Nanobody substitutions at a thioredoxin interface

The starting design is a 115-residue nanobody (VHH) that sits against thioredoxin with all three CDRs, covering a short helix and neighbouring loops. All structures and outcomes here are model predictions, and none is an experimental measurement. Residues are numbered sequentially along each chain, not by an antibody scheme.

Target sequence: MGATKQTTDATFEQDVLKNDKPVLVDFWAPWCGPCKAVAPILDEIAQQYDGIEVIKLNTDENPMTSAKYGITGIPTLNVYVNGEVVKTLVGALPKPKLVRELQDYLA

Starting design: EVQLVESGGGLVQAGESLRLSCAASGSSFNFFLAGWYRQPPGKQREGVAAITSRGIAGYAESVKGRFAISKANAKNTVYLQMNSLRPEDTAVYYCKVLQDSSSYWGQGTQVTVSS

Folding the sequences together gives this model.
């Protein structure tokens, strides 16, 4: 496991909604090429910025959470603060753009 | 645009079964995710079951082992089989489909379970 963590339908509340830090959730699936392309960028962000947790959720294995948060395509990145979605980014973005979009949450 | 029509609700006795259907019309039915939600009287809407386009199903703890979600792609339909119904399953049941960067909801179907 690199610098990112995984969550499931069963653990999402504890890992994400009850987390004291902002959480960037990566909604992904093994068949999704762009998801795999963004994964190392997310690992880098997790290593460089202590103010945010980066957590992955496999949409093929976790349909309840994916449906709850309106995931219509992947990759989708949601930022959770105090249990609420405060930002959503869809698609694989290059690191400079991703950091710029997330800057309010990176510390 | 996808239009969703739920059917199969009604009044039943505790312990009985119902099968809900969610039929799609309009655009082709090519969902990323589909699911069933319910709103019990005086309570917030809650997730019941969801299914991926690849057929992987998930359930709320309160319904595991009693409810089964399935799909029939050739019929553009998602089903919820509800067995061993209890009075606390009484709610308006809604179908939700996530497709084409949008969420679509049905109008809801009433399920009432009497003791």
């Amino acid at each position: 496991m690199g610098a990112t963590k995984q969550t499931t339908d069963a653990t999402f509340e504890q890992d994400v909604l009850k987390n004291d830090k902002p959480v960037l959730v990566d909604f992904w699936a093994p068949w999704c090429g762009p998801c795999k392309a963004v994964a190392p960028i997310l690992d880098e962000i997790a290593q460089q910025y202590d103010g945010i947790e980066v957590i992955k959720l496999n949409t093929d294995e976790n349909p309840m959470t994916s449906a709850k948060y309106g995931i219509t395509g992947i990759p989708t990145l949601n930022v959770y603060v105090n249990g609420e979605v405060v930002k959503t980014l869809v698609g694989a973005l290059p690191k400079p753009k991703l950091v710029r979009e997330l800057q309010d949450y990176l510390a | 645009e996808v239009q969703l029509v739920e059917s199969g609700g009604g009044l039943v006795q505790a312990g009985e079964s119902l099968r809900l259907s969610c039929a799609a019309s309009g655009s082709s039915f090519n969902f990323f995710l589909a699911g069933w939600y319910r709103q019990p009287p005086g309570k917030q809407r809650e997730g019941v079951a969801a299914i991926t386009s690849r057929g992987i199903a998930g359930y709320a703890e309160s319904v595991k082992g009693r409810f089964a979600i399935s799909k029939a792609n050739a019929k553009n339909t998602v089903y919820l089989q509800m067995n061993s119904l209890r009075p606390e399953d009484t709610a308006v049941y809604y179908c939700k489909v996530l497709q084409d960067s949008s969420s679509y909801w049905g109008q809801g179907t009433q399920v009432t379970v009497s003791s």

In CDR1, Phe32 lies among target loop residues Trp31, Thr59, Ile71, Thr72 and Ile74, while Leu33 rests on target helix residues Pro63, Ser66 and Ala67. In CDR2, Ala50 meets target Pro63 and Met64. Thr52, Arg54 and Ile56 gather around target Asp60, with Arg54 forming a salt bridge to it. In CDR3, Lys96 hydrogen-bonds to the backbone of target Ala67, and Leu98 covers target Ala67, Gly70 and Thr72.

Each step makes substitutions in the parent, the best design up to that point, and is compared with it.

1. Leu98 to Trp is predicted to destabilize the complex. The indole keeps contact with target Ala67 and Thr72 and adds a hydrogen bond to the backbone of target Ile71, but leaves target Gly70. The large, rigid ring may fit this surface less well than leucine, despite the new bond. Leu98 stays.

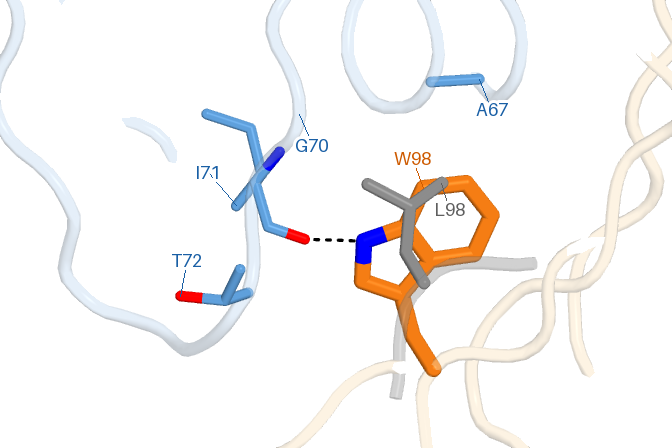
Leu98 to Trp beside target Ala67, Gly70, Ile71 and Thr72, with the old side chain gray, the new one orange and target residues blue. Each close-up shows one of several predicted models, with close polar atoms joined by dashes; the discussion ignores those that don't recur across predictions.

2. With Phe32 to Leu, predicted affinity is lower. Leucine holds on to target Trp31 and Ile74 but loses target Thr59, Ile71 and Thr72. Binder Leu33, Ala50 and Ile56 also lose contacts, suggesting that in this parent the smaller side chain loosens the wider interface. Phe32 is retained.

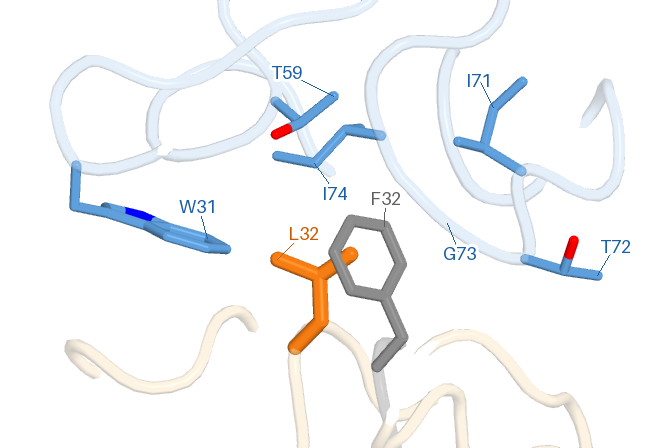
Phe32 to Leu among target Trp31, Thr59, Ile71, Thr72 and Ile74.

3. Ser28 to Thr, Leu98 to Asn and Gln99 to Glu together leave predicted binding essentially unchanged. Position 28 has no lasting target contact, and position 99 only grazes target Thr72, before and after. Asn98 gives up target Ala67 but gains contact with target Ile71 and a hydrogen bond to its backbone, possibly an even trade. The parent stands.

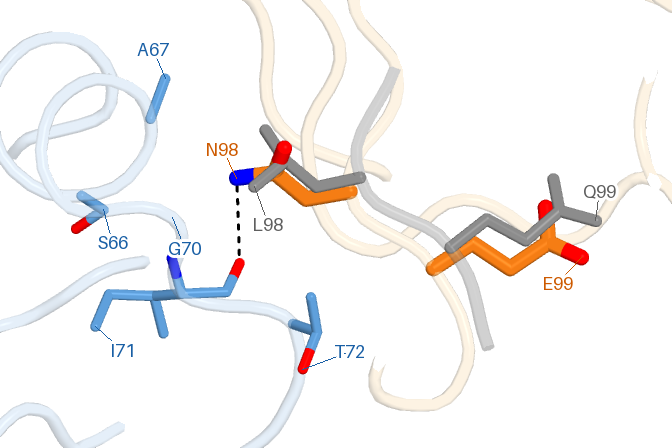
Leu98 to Asn and Gln99 to Glu near target Ala67, Gly70, Ile71 and Thr72.

4. Tyr59 to Asp makes little difference to predicted affinity. Either side chain only brushes target Met64, consistent with a peripheral position. Binder Leu33 and Leu98 lose contact with target Ala67, and Ile56 with target Asp60, without evident cost. Tyr59 remains.

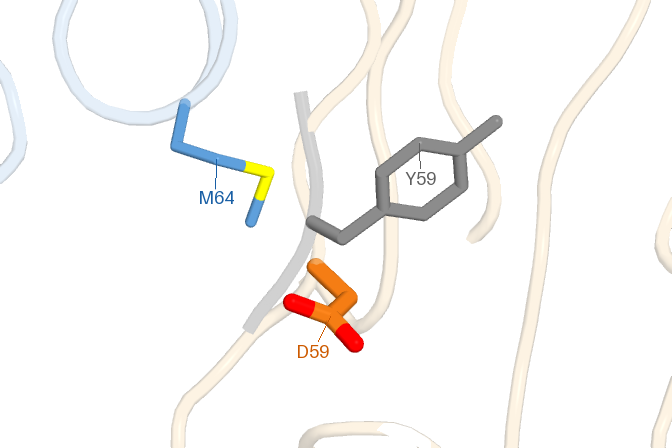
Tyr59 to Asp near target Met64.

5. Combining Ile51 to Met, Gly58 to Asn and Leu98 to Ile gives a much poorer predicted binder, which the model cannot place reliably. In the parent, Ile51 and Gly58 skim target Pro63, while Leu98 makes firm contacts. A side chain at 58 could crowd the helix, or branching at 98 could spoil the fit, but the effects cannot be separated. None is kept.

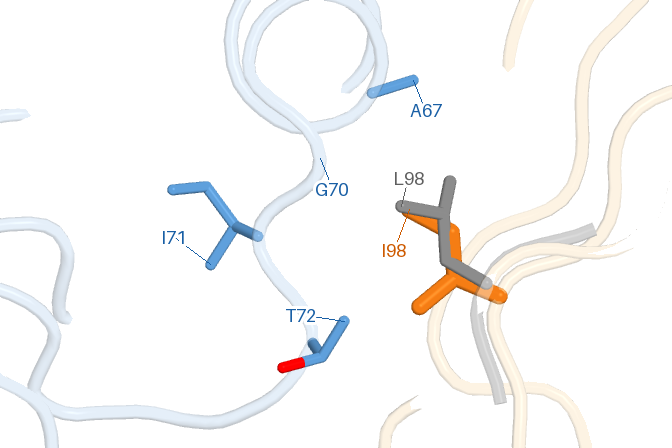
Leu98 to Ile beside target Ala67, Gly70, Ile71 and Thr72.

6. Phe32 to Tyr is less likely to bind, by the model, and its placement is uncertain. The only addition is a hydroxyl, on a ring that lay against target Trp31, Ile71 and Ile74. This largely nonpolar patch may offer neither room nor a partner for it. The parent is unchanged.

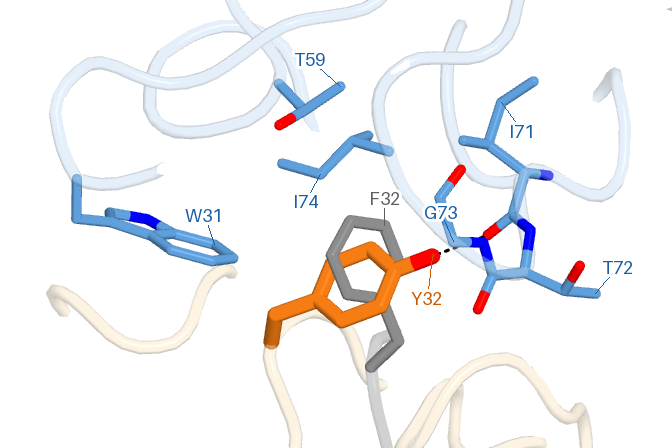
Phe32 to Tyr among target Trp31, Thr59, Ile71, Thr72 and Ile74.

7. For Ile56 to Thr, Gly58 to Val and Leu98 to Phe, predicted binding is greatly reduced, with no dependable model of the complex. The set shrinks a residue touching target Asp60 and adds bulk beside target Pro63 and Gly70. Crowding is plausible, though no single substitution can be blamed. All three are dropped.

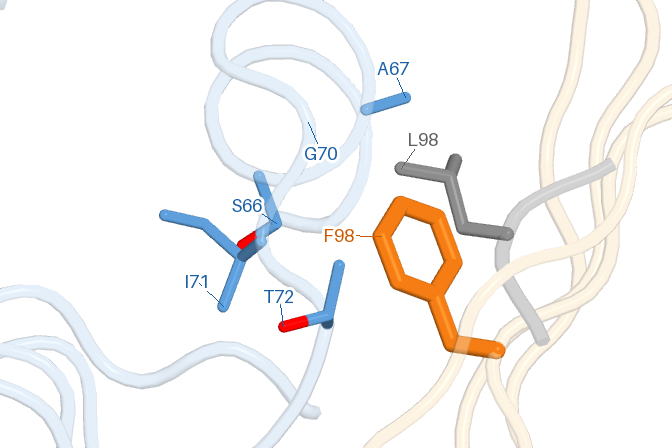
Leu98 to Phe beside target Ala67, Gly70, Ile71 and Thr72.

8. Phe32 to Leu, Thr52 to Ser and Arg54 to Gln are together predicted to stabilize the complex. Ser52 leaves target Pro63 and hydrogen-bonds to the backbone of target Asp60. Gln54 forgoes the salt bridge but lies against target Trp31 and Asp60. Leu32 contacts target Trp31, Ile71, Thr72 and Gly73, and Leu98 now reaches target Ile71. Since Leu32 alone was unfavorable in step 2, the smaller CDR2 residues may let it seat differently. This variant becomes the parent.

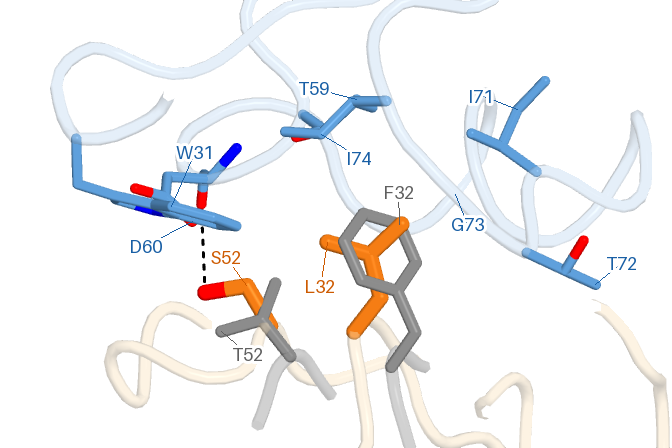
Phe32 to Leu and Thr52 to Ser with target Trp31, Asp60, Ile71, Thr72 and Gly73.

9. Asp100 to Pro sharply lowers predicted affinity, and the model finds no convincing arrangement. Asp100 has no steady target contact in this parent, so lost contacts do not explain the result. Proline restricts the backbone and removes its amide hydrogen, which may distort CDR3. Asp100 stays.

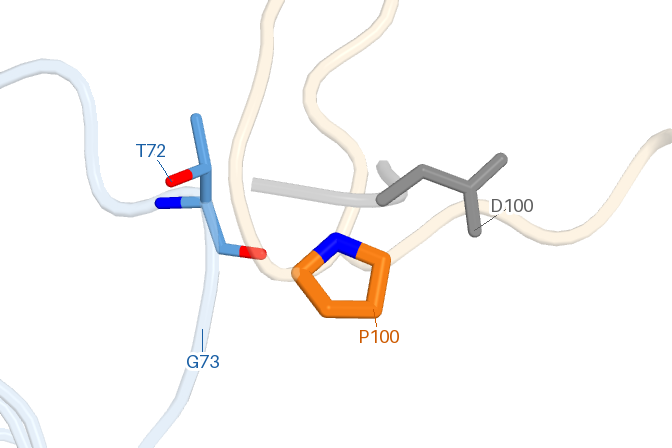
Asp100 to Pro, laid onto the parent's pose, near target Thr72 and Gly73.

10. Ile56 to His makes a better predicted binder. Isoleucine only leaned against target Asp60, whereas histidine keeps that contact and adds a hydrogen bond to its backbone. A polar ring appears to suit this acidic loop residue better than a hydrocarbon does. His56 is carried forward.

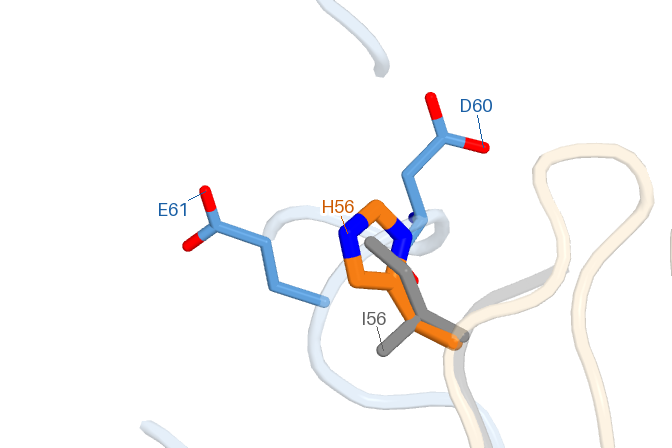
Ile56 to His beside target Asp60 and Glu61.

11. With Ser102 to Gly and Ser103 to Thr, predicted binding is improved. Both CDR3 positions have only marginal contact with target Thr72, before and after, and Thr103 also grazes target Gly70. Such small differences do not account for the gain, which may come from loop shape. Both substitutions join the parent.

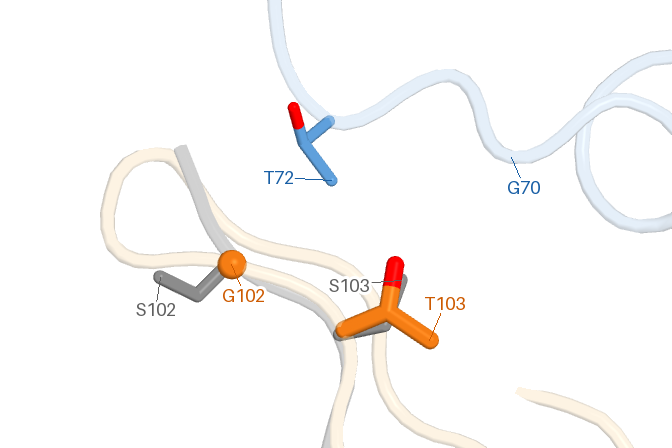
Ser102 to Gly and Ser103 to Thr near target Gly70 and Thr72.

12. Leu33 to Tyr, Ala50 to Ser and Lys96 to Tyr leave the design far less likely to bind, by the model, which cannot position it with confidence. All three original residues engage the target helix, between Pro63 and Ala67. Bulky rings, added polarity beside target Met64 and removal of the lysine that bonds to target Ala67 could each contribute. The set is discarded.

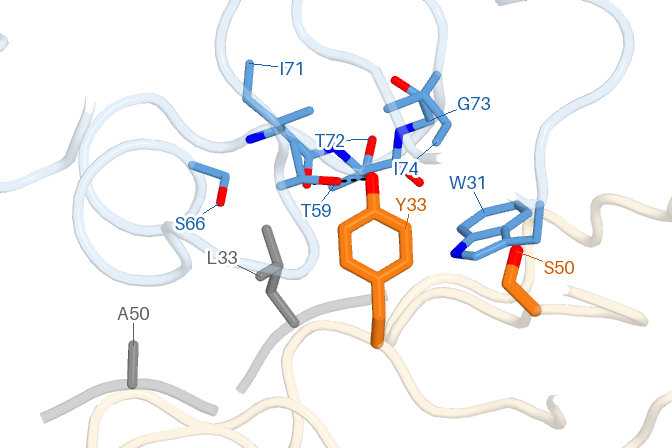
Leu33 to Tyr and Ala50 to Ser, with target Trp31, Thr59, Ser66 and Ile71 among the residues drawn.

13. Ile51 to Val with Ser52 to Gly is predicted to destabilize the complex severely. Position 51 skims target Pro63 either way. Gly52 loses serine's contact and hydrogen bond with target Asp60, and Leu32 loses a contact it has in the parent with target Ile74. The missing hydroxyl is the likeliest cause, though it is not tested alone. Neither substitution is adopted.

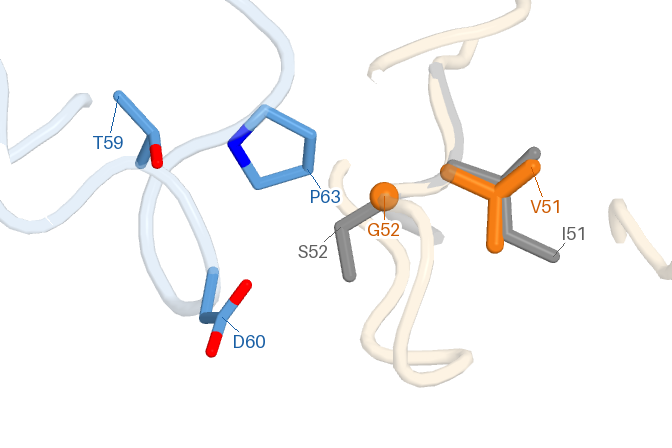
Ile51 to Val and Ser52 to Gly near target Thr59, Asp60 and Pro63.

14. After Gln54 to Arg, His56 to Ile and Thr103 to Gly, predicted affinity is much lower and the binding mode is unresolved. The first two restore starting residues, removing the histidine that hydrogen-bonds to target Asp60, while the third strips a side chain near target Gly70 and Thr72. Step 10 suggests that losing His56 explains part of the drop. The parent is kept.

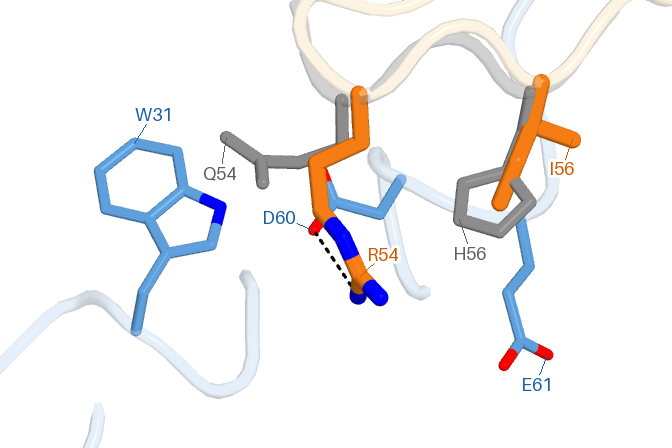
Gln54 to Arg and His56 to Ile beside target Trp31, Asp60 and Glu61.

15. Ser52 to Arg, Gly58 to Leu and Tyr59 to Asn yield a far poorer predicted binder with no trustworthy placement. Arginine could in principle pair with target Asp60, but may be too long for the space where serine bonds to the backbone. Leu58 also adds bulk beside target Pro63 and Met64, so the cause is uncertain. None goes forward.

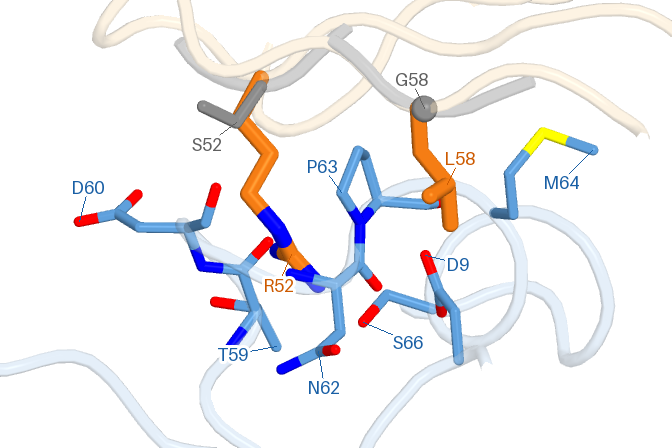
Ser52 to Arg and Gly58 to Leu, laid onto the parent's pose, near target Asp60, Pro63 and Met64.

16. Leu32 to Asp strongly reduces predicted binding, and the model no longer settles on a complex. Leucine sits against target Trp31 and the loop from Ile71 to Ile74. Aspartate would lose nonpolar contact there and probably pay heavily for burying its charge. Leu32 stays.

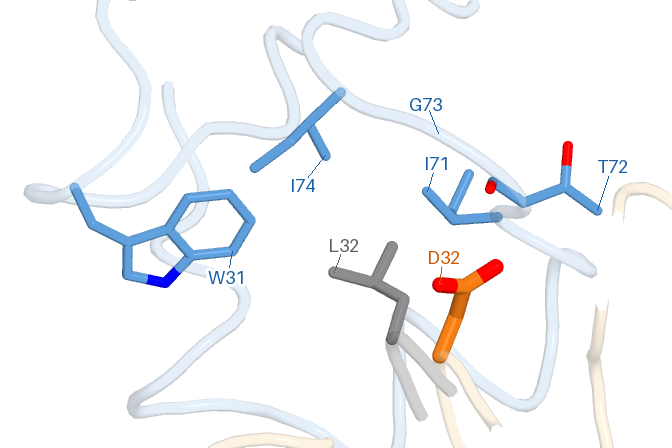
Leu32 to Asp among target Trp31, Ile71, Thr72, Gly73 and Ile74.

17. Leu33 to Asn plus Gly58 to Phe is much less likely to bind, by the model, and cannot be positioned reliably. A polar amide replaces the leucine covering target Pro63, Ser66 and Ala67, and a ring appears where glycine passed close to the same helix. Either could disrupt the fit. Both are set aside.

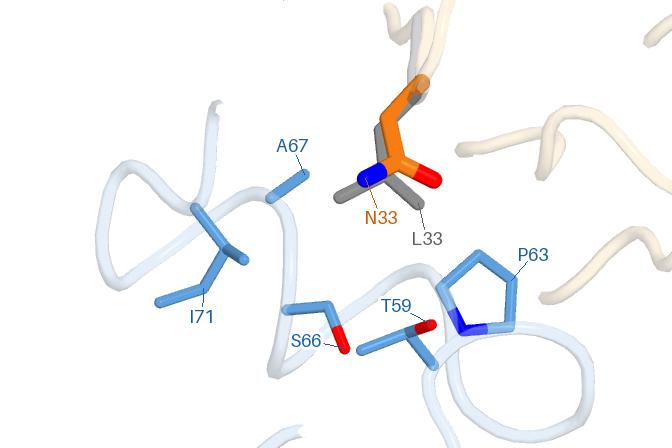
Leu33 to Asn, laid onto the parent's pose, near target Pro63, Ser66 and Ala67.

18. Ala57 to Tyr brings a steep fall in predicted affinity, with no credible bound arrangement. Alanine has only a glancing contact with target Pro63, so there is little to lose directly. The large ring may instead clash or reshape CDR2 next to His56. Ala57 is retained.

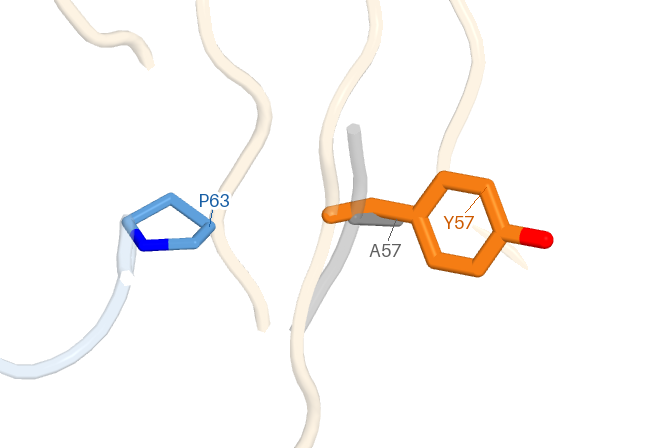
Ala57 to Tyr, laid onto the parent's pose, near target Pro63.

19. Gln54 to Val, Tyr59 to Arg and Leu98 to Ile are predicted to destabilize the complex greatly. Val54 keeps target Asp60 but loses target Trp31, Ile98 loses target Ile71, and position 59 still only brushes target Met64. Leu32 also slips from target Ile71, Gly73 and Ile74. The set appears to weaken the hold on the target loops, and the parent stands.

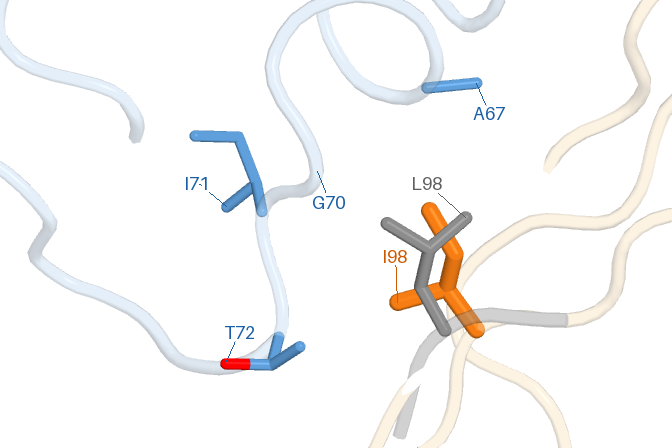
Leu98 to Ile beside target Ala67, Gly70, Ile71 and Thr72.

The best design is the one from step 11, carrying Leu32, Ser52, Gln54, His56, Gly102 and Thr103. It is a far better predicted binder than the start, and its interface is modelled with confidence. It also shows a backbone-to-backbone hydrogen bond between binder Asp100 and target Thr72.

Final design: EVQLVESGGGLVQAGESLRLSCAASGSSFNFLLAGWYRQPPGKQREGVAAISSQGHAGYAESVKGRFAISKANAKNTVYLQMNSLRPEDTAVYYCKVLQDSGTYWGQGTQVTVSS

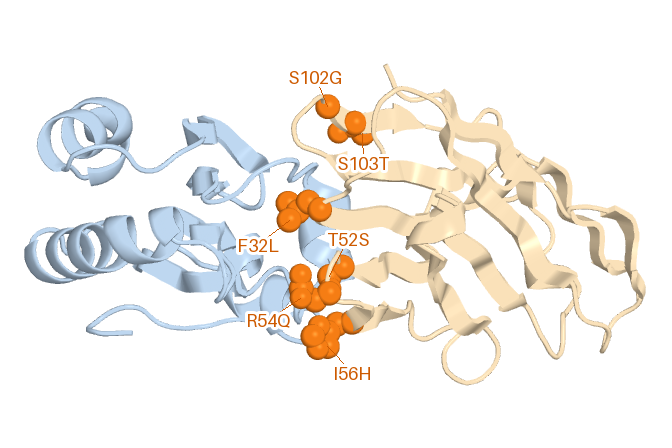
The whole final complex, with the target pale blue, the binder pale orange and side chains that differ from the start as orange spheres.

Against this target, the predictions favor a nonpolar residue at binder position 32, facing target Trp31 and the Ile71 to Ile74 loop. Leucine is favored there only alongside the CDR2 substitutions. Around target Asp60 they favor polar side chains over the original salt-bridged arrangement: Ser52 and His56 bond to its backbone, and Gln54 spans it and target Trp31. Along the target helix, the preferred set remains Leu33 and Ala50 for close nonpolar contact, Lys96 for its hydrogen bond, and Leu98 reaching from the helix to the loop. In CDR3, Gly102 and Thr103 are favored as a pair.

The predictions disfavor tyrosine or aspartate at binder position 32, tryptophan at 98, tyrosine at 57 and proline at 100. Every variant that replaces Gly58, Leu33 or Ser52 also fares much worse in the model, although always with other substitutions, so these residues are best left in place.